# A nanobody against the protein component of bacterial ribonuclease P

The target is the protein component of bacterial ribonuclease P.

Target sequence: MKTLILPKTLLLVKPWQYKKVYDQGKRVRGHNFTLIYLPNSTAGNKLGISIHGVRQAVCRNRIKRIIREFFRQHRDFIEPFSDVVVAVRPGFVPNSPQEVEAAVSALLARRKWAGKETDSGAVAMKVS

Starting nanobody, numbered sequentially along the chain: EVQLVESGGRLVRTGGSLRLSCAASGFTFSEYYMGWFRQAPGKEREVVAAIYSRSPMAWHADSVKGRFTISRDNAKNTVYLQMNSLKPEDTAVYYCAARGADLLDDNDEIYWGQGTQVTVSS

The two are predicted to dock like this:
Amino acid sequence: MKTLILPKTLLLVKPWQYKKVYDQGKRVRGHNFTLIYLPNSTAGNKLGISIHGVRQAVCRNRIKRIIREFFRQHRDFIEPFSDVVVAVRPGFVPNSPQEVEAAVSALLARRKWAGKETDSGAVAMKVS
Amino acid sequence: EVQLVESGGRLVRTGGSLRLSCAASGFTFSEYYMGWFRQAPGKEREVVAAIYSRSPMAWHADSVKGRFTISRDNAKNTVYLQMNSLKPEDTAVYYCAARGADLLDDNDEIYWGQGTQVTVSS
Repeated sequence: MKTLILPKTLLLVKPWQYKKVYDQGKRVRGHNFTLIYLPNSTAGNKLGISIHGVRQAVCRNRIKRIIREFFRQHRDFIEPFSDVVVAVRPGFVPNSPQEVEAAVSALLARRKWAGKETDSGAVAMKVS
Repeated sequence: EVQLVESGGRLVRTGGSLRLSCAASGFTFSEYYMGWFRQAPGKEREVVAAIYSRSPMAWHADSVKGRFTISRDNAKNTVYLQMNSLKPEDTAVYYCAARGADLLDDNDEIYWGQGTQVTVSS
């Protein structure tokens, strides 16, 4: 069960939408990808995908499909609801939505669990 | 007042299974990122699994991936840790933790339970 239709209203499609997120958004940096997010005060997250350094269109389109399928399954993955650009660099080559889920969940776990309480109670975060 | 109460820790044999529960109160459970941590004697407290507030997205540390499964029931304000194929290395005090899911809140705190002891014997 993974072929749900992703409404076009949940996608960033115009260059101005991407520019706004790049200019004003906050960054959470992962391994060979970055989540850039800008709260949108709407009823849901919107997804944009920016792929850098991947020459072949077939490869770029495959990565986009896989990331869109991840988003179809995990629409509420950023809080507060935001316009979210997944900025992909060379080396981030997922083969399934589950691999995107693993990468994103590790990044968000590090963002939320590596913090102030580690100084008093020492928290070892192992993120791959 | 925020309260996290763990239960289910006990002595089990290597290869056994155990399910931990954490009952939460004092906050809007569905807005919180929940986690399980563990601390073995002489070691730093480490996160072993975390589960997102509104999505079924979950993360598991490499040391427990495939063996442990975190889950939550927002109707019961409860988070679980199913622990299978237990090893002596899994012996630790296990803590439930909660933190607000909002990425813009730089000053949010981690709320901790009191812990439940899991001991895995040979």

All structures and effects on binding described here come from computation, and none has been measured.

## CDR1 and CDR2 at the target's helices

The first mutant carries Gly35Arg in the binder's CDR1, and the modelled interaction gets far weaker. Gly35 only grazes the target's Trp113, and with arginine the binder cannot be placed reliably. There is probably no room here for a long, charged side chain. The starting design remains the reference, the best so far, against which the next swap is judged.

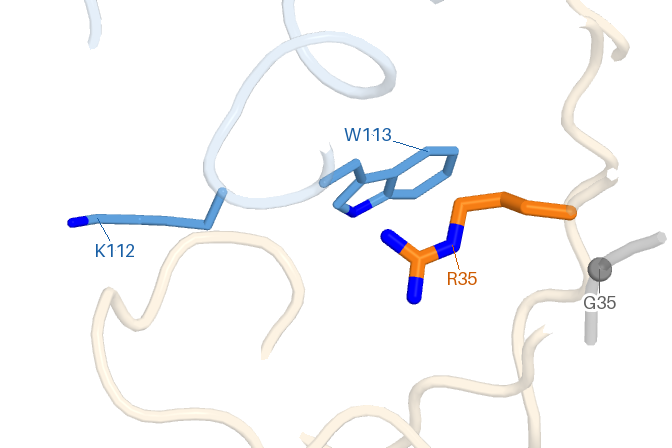
Gly35Arg beside target Lys112 and Trp113, with the old side chain in gray, the new one in orange and target residues in blue. Only one of the repeated predictions is pictured each time, with dashes for its possible hydrogen bonds; a bond that most other predictions lack is treated as absent in the text.

Met57Leu, in CDR2, leaves predicted binding about the same. Methionine lies against the target's Phe70, Phe77, Glu101, Val104 and Ser105, whereas the shorter, branched leucine meets His74 and Glu101. The contacts do not explain why this smaller footprint costs so little. The reference keeps methionine.

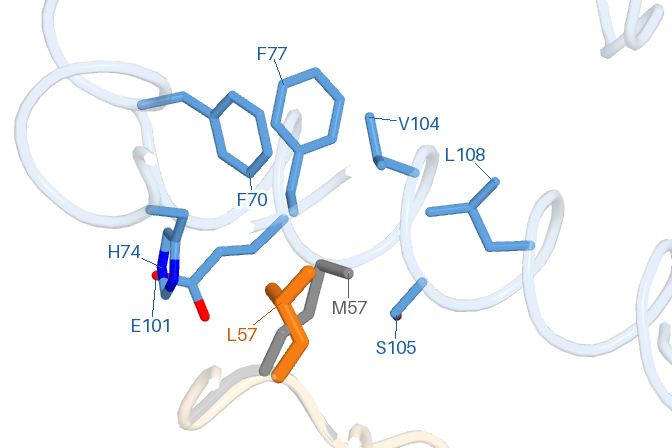
Met57Leu among target Phe70, His74, Phe77, Glu101, Val104 and Ser105.

## CDR3 near target Pro39, and the CDR2 loop

With Leu104Tyr in CDR3, the binder comes out ahead in the prediction and becomes the reference. Leucine rests on the target's Lys26, Tyr37, Pro39 and Pro80. Tyrosine keeps these contacts, adds Leu38, and hydrogen-bonds to Ser82 and the backbone of Tyr37 and Leu38. A broad ring with a polar tip seems to suit this mix of nonpolar surface and accessible backbone. Elsewhere, binder Asp106 gains a salt bridge to target Lys26, and binder Trp112 meets target Thr118.

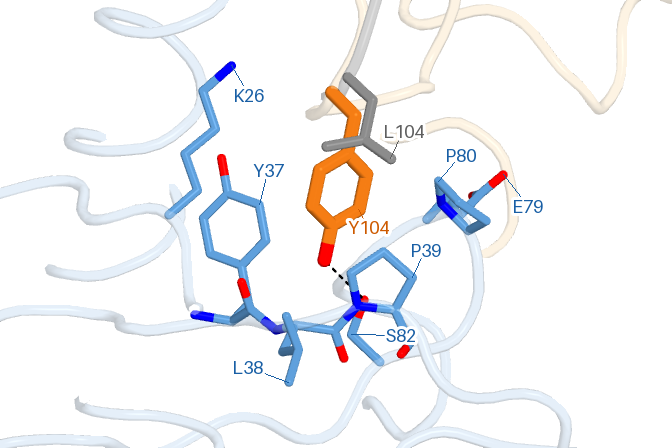
Leu104Tyr with target Lys26, Tyr37, Leu38, Pro39, Pro80 and Ser82.

The CDR2 mutant Ser55Tyr is less likely to bind, by the model, and is set aside. Serine hydrogen-bonds to the target's His74, while tyrosine merely brushes Asp76. The binder's Pro56, Asp62 and Ile110 also lose their respective contacts with target His74, Ser128 and Lys116. Both side chains carry a hydroxyl, but the ring presumably holds it too far out to reach the same partner.

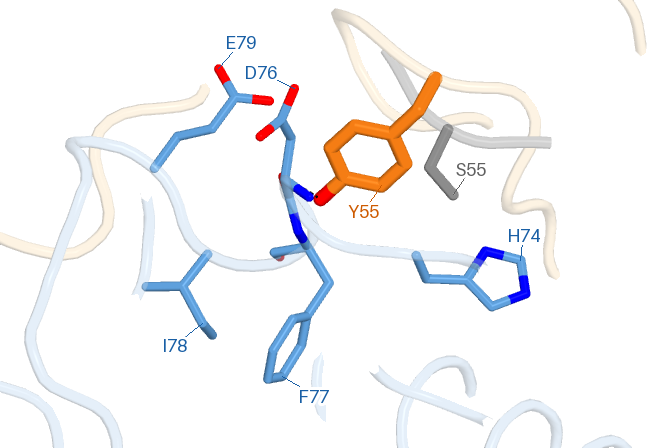
Ser55Tyr near target His74 and Asp76.

Asp105Tyr, in CDR3, strengthens the modelled interaction and joins Tyr104 in the reference. Aspartate makes only glancing contact with the target's Arg111 and Lys112, but tyrosine settles against Pro39 and Pro80. Aromatic rings pair well with proline, which may account for the gain. The binder's Tyr104 adjusts, trading its hydrogen bonds to the backbone of target Tyr37 and Leu38 for bonds to Gln24 and Lys26, and binder Asp62 lets go of target Ser128.

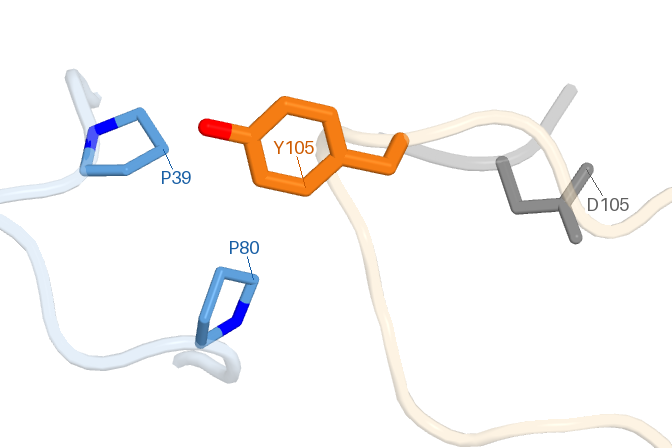
Asp105Tyr with target Pro39 and Pro80.

The prediction puts the CDR2 swap Tyr52Leu ahead, so it too is carried forward. Tyrosine touches the target's Ser105 and Leu108 and hydrogen-bonds to the backbone of Ser105 and Ala109. Leucine retains only Leu108, and the binder's Ala50 and Pro56 also part from target Trp113 and His74. These losses do not explain an improvement, though a smaller aliphatic group may sit against the helix with less strain.

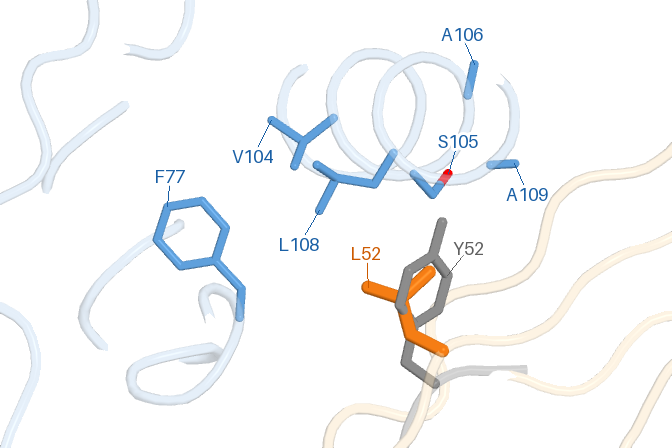
Tyr52Leu beside target Ser105, Leu108 and Ala109.

Nearby, Arg54Lys makes no real difference to predicted binding and is not kept. Both side chains lie against the target's Glu79, and lysine adds a salt bridge to it. Surface ion pairs often yield little because each charge must shed water, which may be the case here.

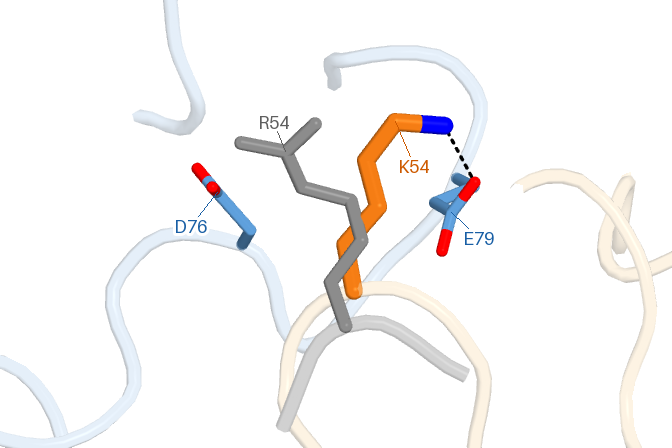
Arg54Lys with target Asp76 and Glu79.

Back in CDR3, Tyr105Asn falls behind the reference in the prediction. Asparagine gives up the target's Pro39 and Pro80, scarcely reaches Lys112, and leaves the binder in a shifted pose. Binder Asp106 moves its salt bridge from target Lys112 to Lys26 as binder Asp108 takes up Lys112, and binder Tyr104 loses its bond to Lys26. Since aspartate and asparagine both trail tyrosine, covering the prolines appears to matter more than removing a charge.

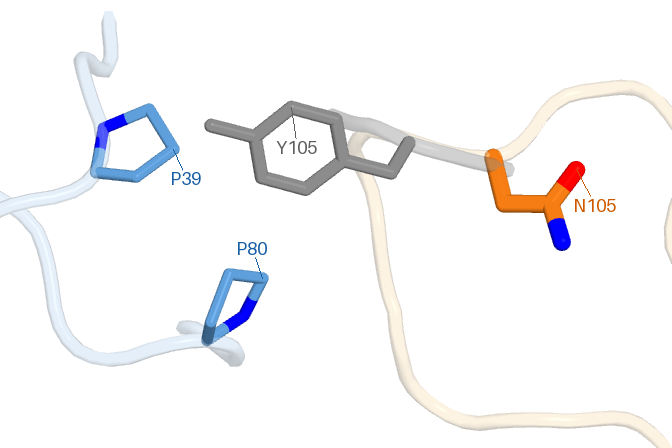
Tyr105Asn next to target Pro39 and Pro80.

## Around target Lys112, Tyr37 and Leu108

Arg99Lys, in CDR3, comes out level in the prediction, and arginine stays. Either residue hydrogen-bonds to the backbone of the target's Lys112 and lies along Lys112 and Trp113. Lysine avoids arginine's close approach to the like charge of Lys112, and binder Asp106 gains a salt bridge to target Lys26, with no evident net benefit.

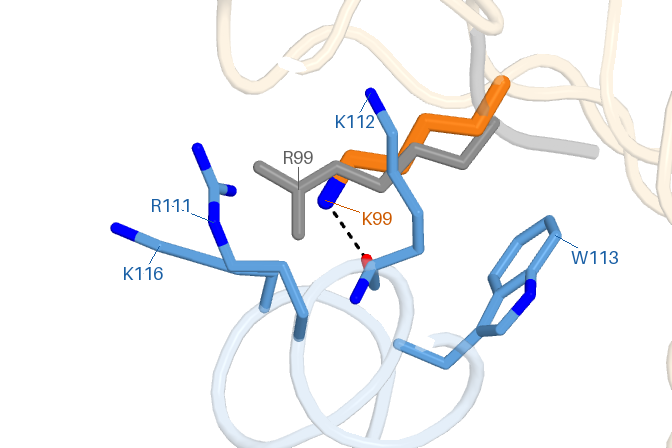
Arg99Lys with target Arg111, Lys112, Trp113 and Lys116.

The modelled interaction gets weaker with Tyr104Gln. Glutamine keeps the backbone hydrogen bond to the target's Lys26 and touches Pro39 and Pro80, but the ring's packing against Lys26, Tyr37 and Leu38 is gone, as is its bond to Gln24. The binder shifts, and its Asp108 replaces its Asp106 opposite target Lys112. Like leucine, glutamine apparently cannot match a flat ring tipped with a hydroxyl, so tyrosine remains.

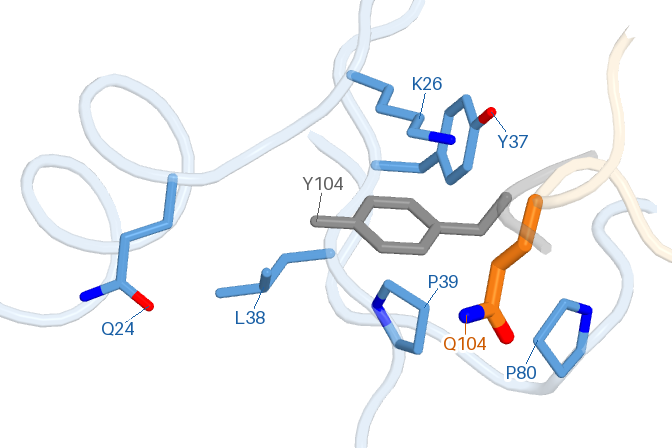
Tyr104Gln among target Gln24, Lys26, Tyr37, Leu38, Pro39 and Pro80.

The Arg99Met mutant is about as likely to bind as the reference, by the model, and is not adopted. Methionine loses the hydrogen bond and the like-charge approach to the target's Lys112, yet still rests on Lys112 and Trp113 and reaches Lys116. Binder Asp108 gains salt bridges to target Arg111 and Lys112, while binder Asp106 loses the latter. Arginine, lysine and methionine share a long, flexible chain, which may count for more here than charge.

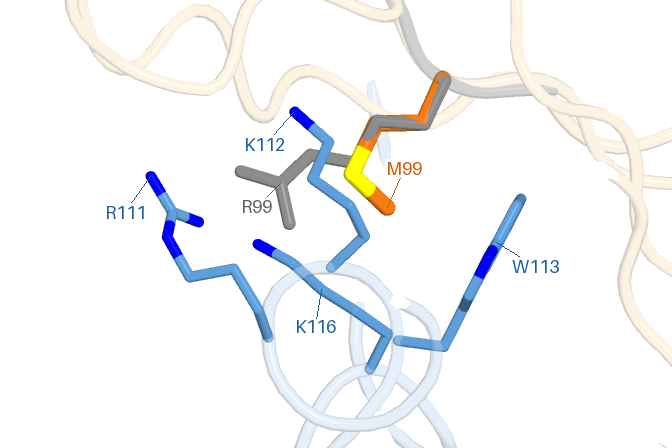
Arg99Met beside target Lys112, Trp113 and Lys116.

Leu52Trp, in CDR2, weakens the modelled interaction and is dropped. Tryptophan keeps leucine's contact with the target's Leu108, adds Phe77 and Ser105, and hydrogen-bonds to the Phe77 backbone. Further contacts appear elsewhere, so lost interactions are not the explanation. Both aromatics tried here touch more of the target than leucine and fare worse, which suggests a cost to bulk.

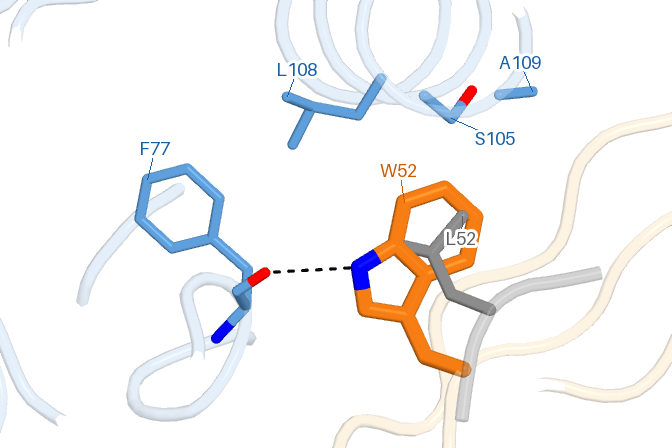
Leu52Trp with target Phe77, Ser105, Leu108 and Ala109.

## Along CDR3 and across to CDR1

Predicted binding is essentially unchanged by Glu109Thr in CDR3, and the reference stands. Neither glutamate nor threonine makes lasting contact with the target, so removing the charge probably has little to act on.

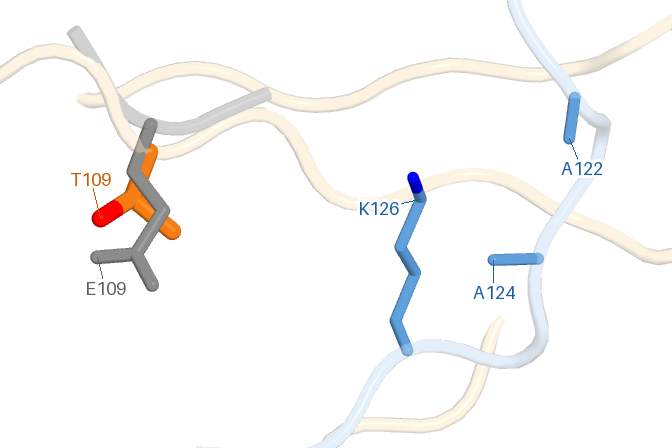
Glu109Thr with target Ala122, Ala124 and Lys126.

Leu103Tyr, also in CDR3, comes out far behind in the prediction. Leucine nestles among the target's Tyr37, Ile78 and Lys112, while its backbone hydrogen-bonds to Tyr37, Arg111 and the backbone of Glu79. In the mutant's shifted pose, tyrosine instead lies on target Lys26, Tyr37, Pro39 and Pro80, much of the surface used by binder Tyr104 and Tyr105 in the reference. The ring probably cannot fit leucine's site and pulls the loop out of register.

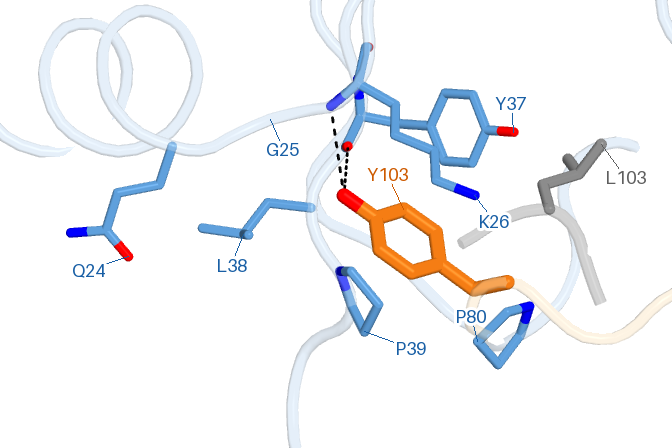
Leu103Tyr, with the old binder laid onto the new pose, near target Lys26, Tyr37, Pro39 and Pro80.

With Asp106Glu, the modelled interaction holds steady, and aspartate is retained. Either acid forms salt bridges with the target's Arg111 and Lys112, although binder Leu103 loses its backbone bond to Arg111 in the mutant. These flexible basic partners can presumably accommodate the extra methylene group.

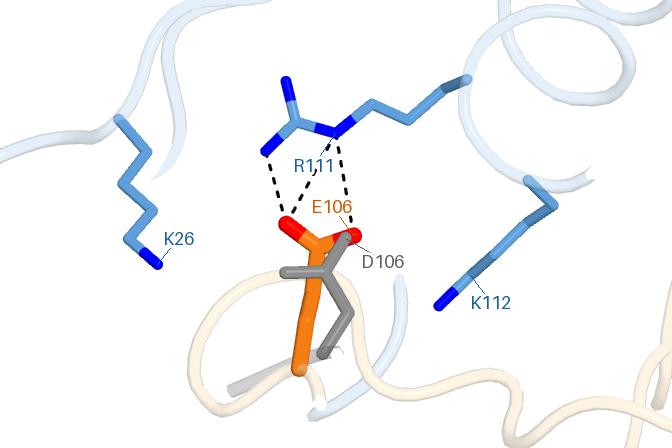
Asp106Glu with target Lys26, Arg111 and Lys112.

In CDR1, Tyr33Lys makes the nanobody less likely to bind, by the model. Tyrosine leans on the target's Lys112, whereas lysine touches Trp113 and hydrogen-bonds to the backbone of Leu108 and Arg111. CDR2 contacts rearrange, and the binder's Gly100 and Asp102 lose their backbone bonds to target Lys112. The ring, which stays in the reference, may hold that lysine where CDR3 can grip it.

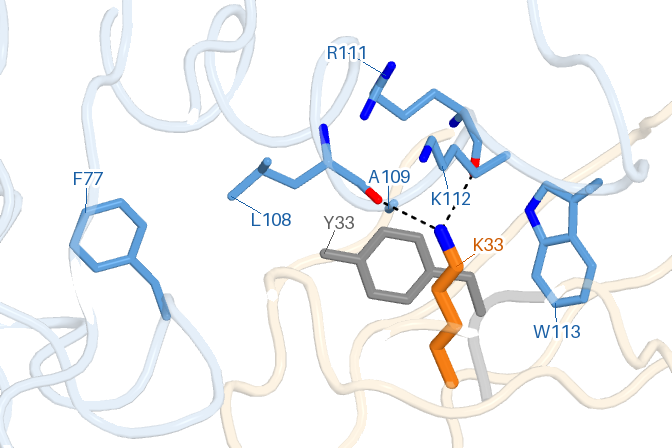
Tyr33Lys among target Leu108, Arg111, Lys112 and Trp113.

The CDR3 swap Glu109Asp neither gains nor loses ground in the prediction and is not kept. Like glutamate and threonine, aspartate finds no stable partner on the target, consistent with a position outside the working interface.

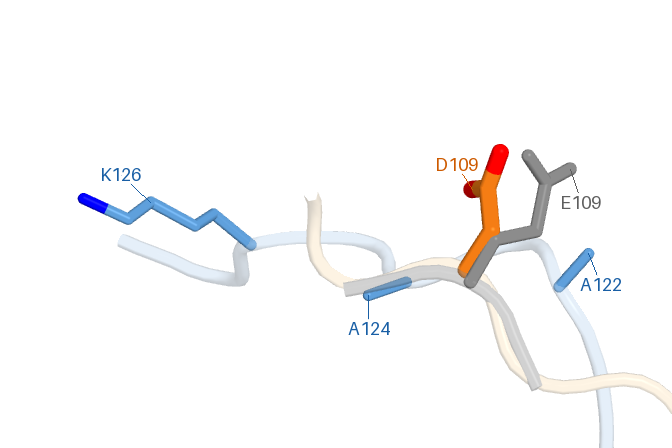
Glu109Asp with target Ala122, Ala124 and Lys126.

## The interface as a whole

The best design combines Tyr52Leu, Leu104Tyr and Asp105Tyr. It comes out far ahead of the start in the prediction, with a confidently modelled interface.

Final sequence: EVQLVESGGRLVRTGGSLRLSCAASGFTFSEYYMGWFRQAPGKEREVVAAILSRSPMAWHADSVKGRFTISRDNAKNTVYLQMNSLKPEDTAVYYCAARGADLYYDNDEIYWGQGTQVTVSS

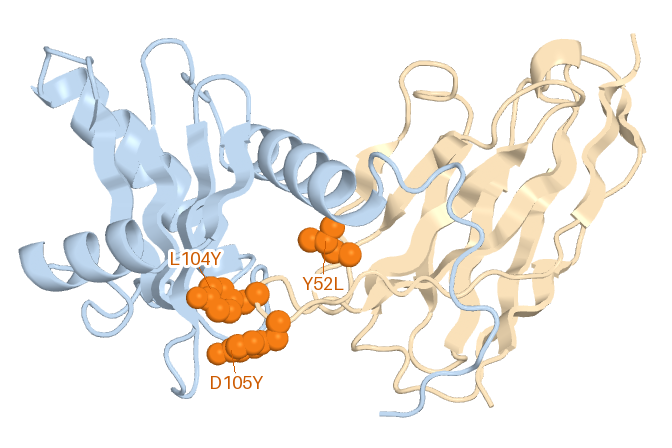
The whole final complex, with the target in pale blue, the binder in pale orange and the side chains that differ from the start as orange spheres.

The predictions favor a binder whose CDR3 seats Leu103 among the target's Tyr37, Ile78 and Lys112, with its backbone bonded to Glu79. Beside it they favor tyrosines at binder positions 104 and 105, covering the patch formed by target Lys26, Tyr37, Leu38, Pro39 and Pro80. Target Lys112 is best met by the ring of binder Tyr33 and by the CDR3 backbone, with either acid serving at binder position 106 and a long side chain, charged or neutral, at 99.

In CDR2, the preferred residues are modest in size: leucine at 52 against target Leu108, and serine at 55 bonded to target His74. Binder positions 54, 57 and 109 tolerate the swaps tried. The predictions disfavor large aromatics at 52 and 55, lysine at 33, and small or flexible polar groups in place of the rings at 104 and 105. They disfavor most strongly arginine in place of Gly35 and tyrosine in place of Leu103.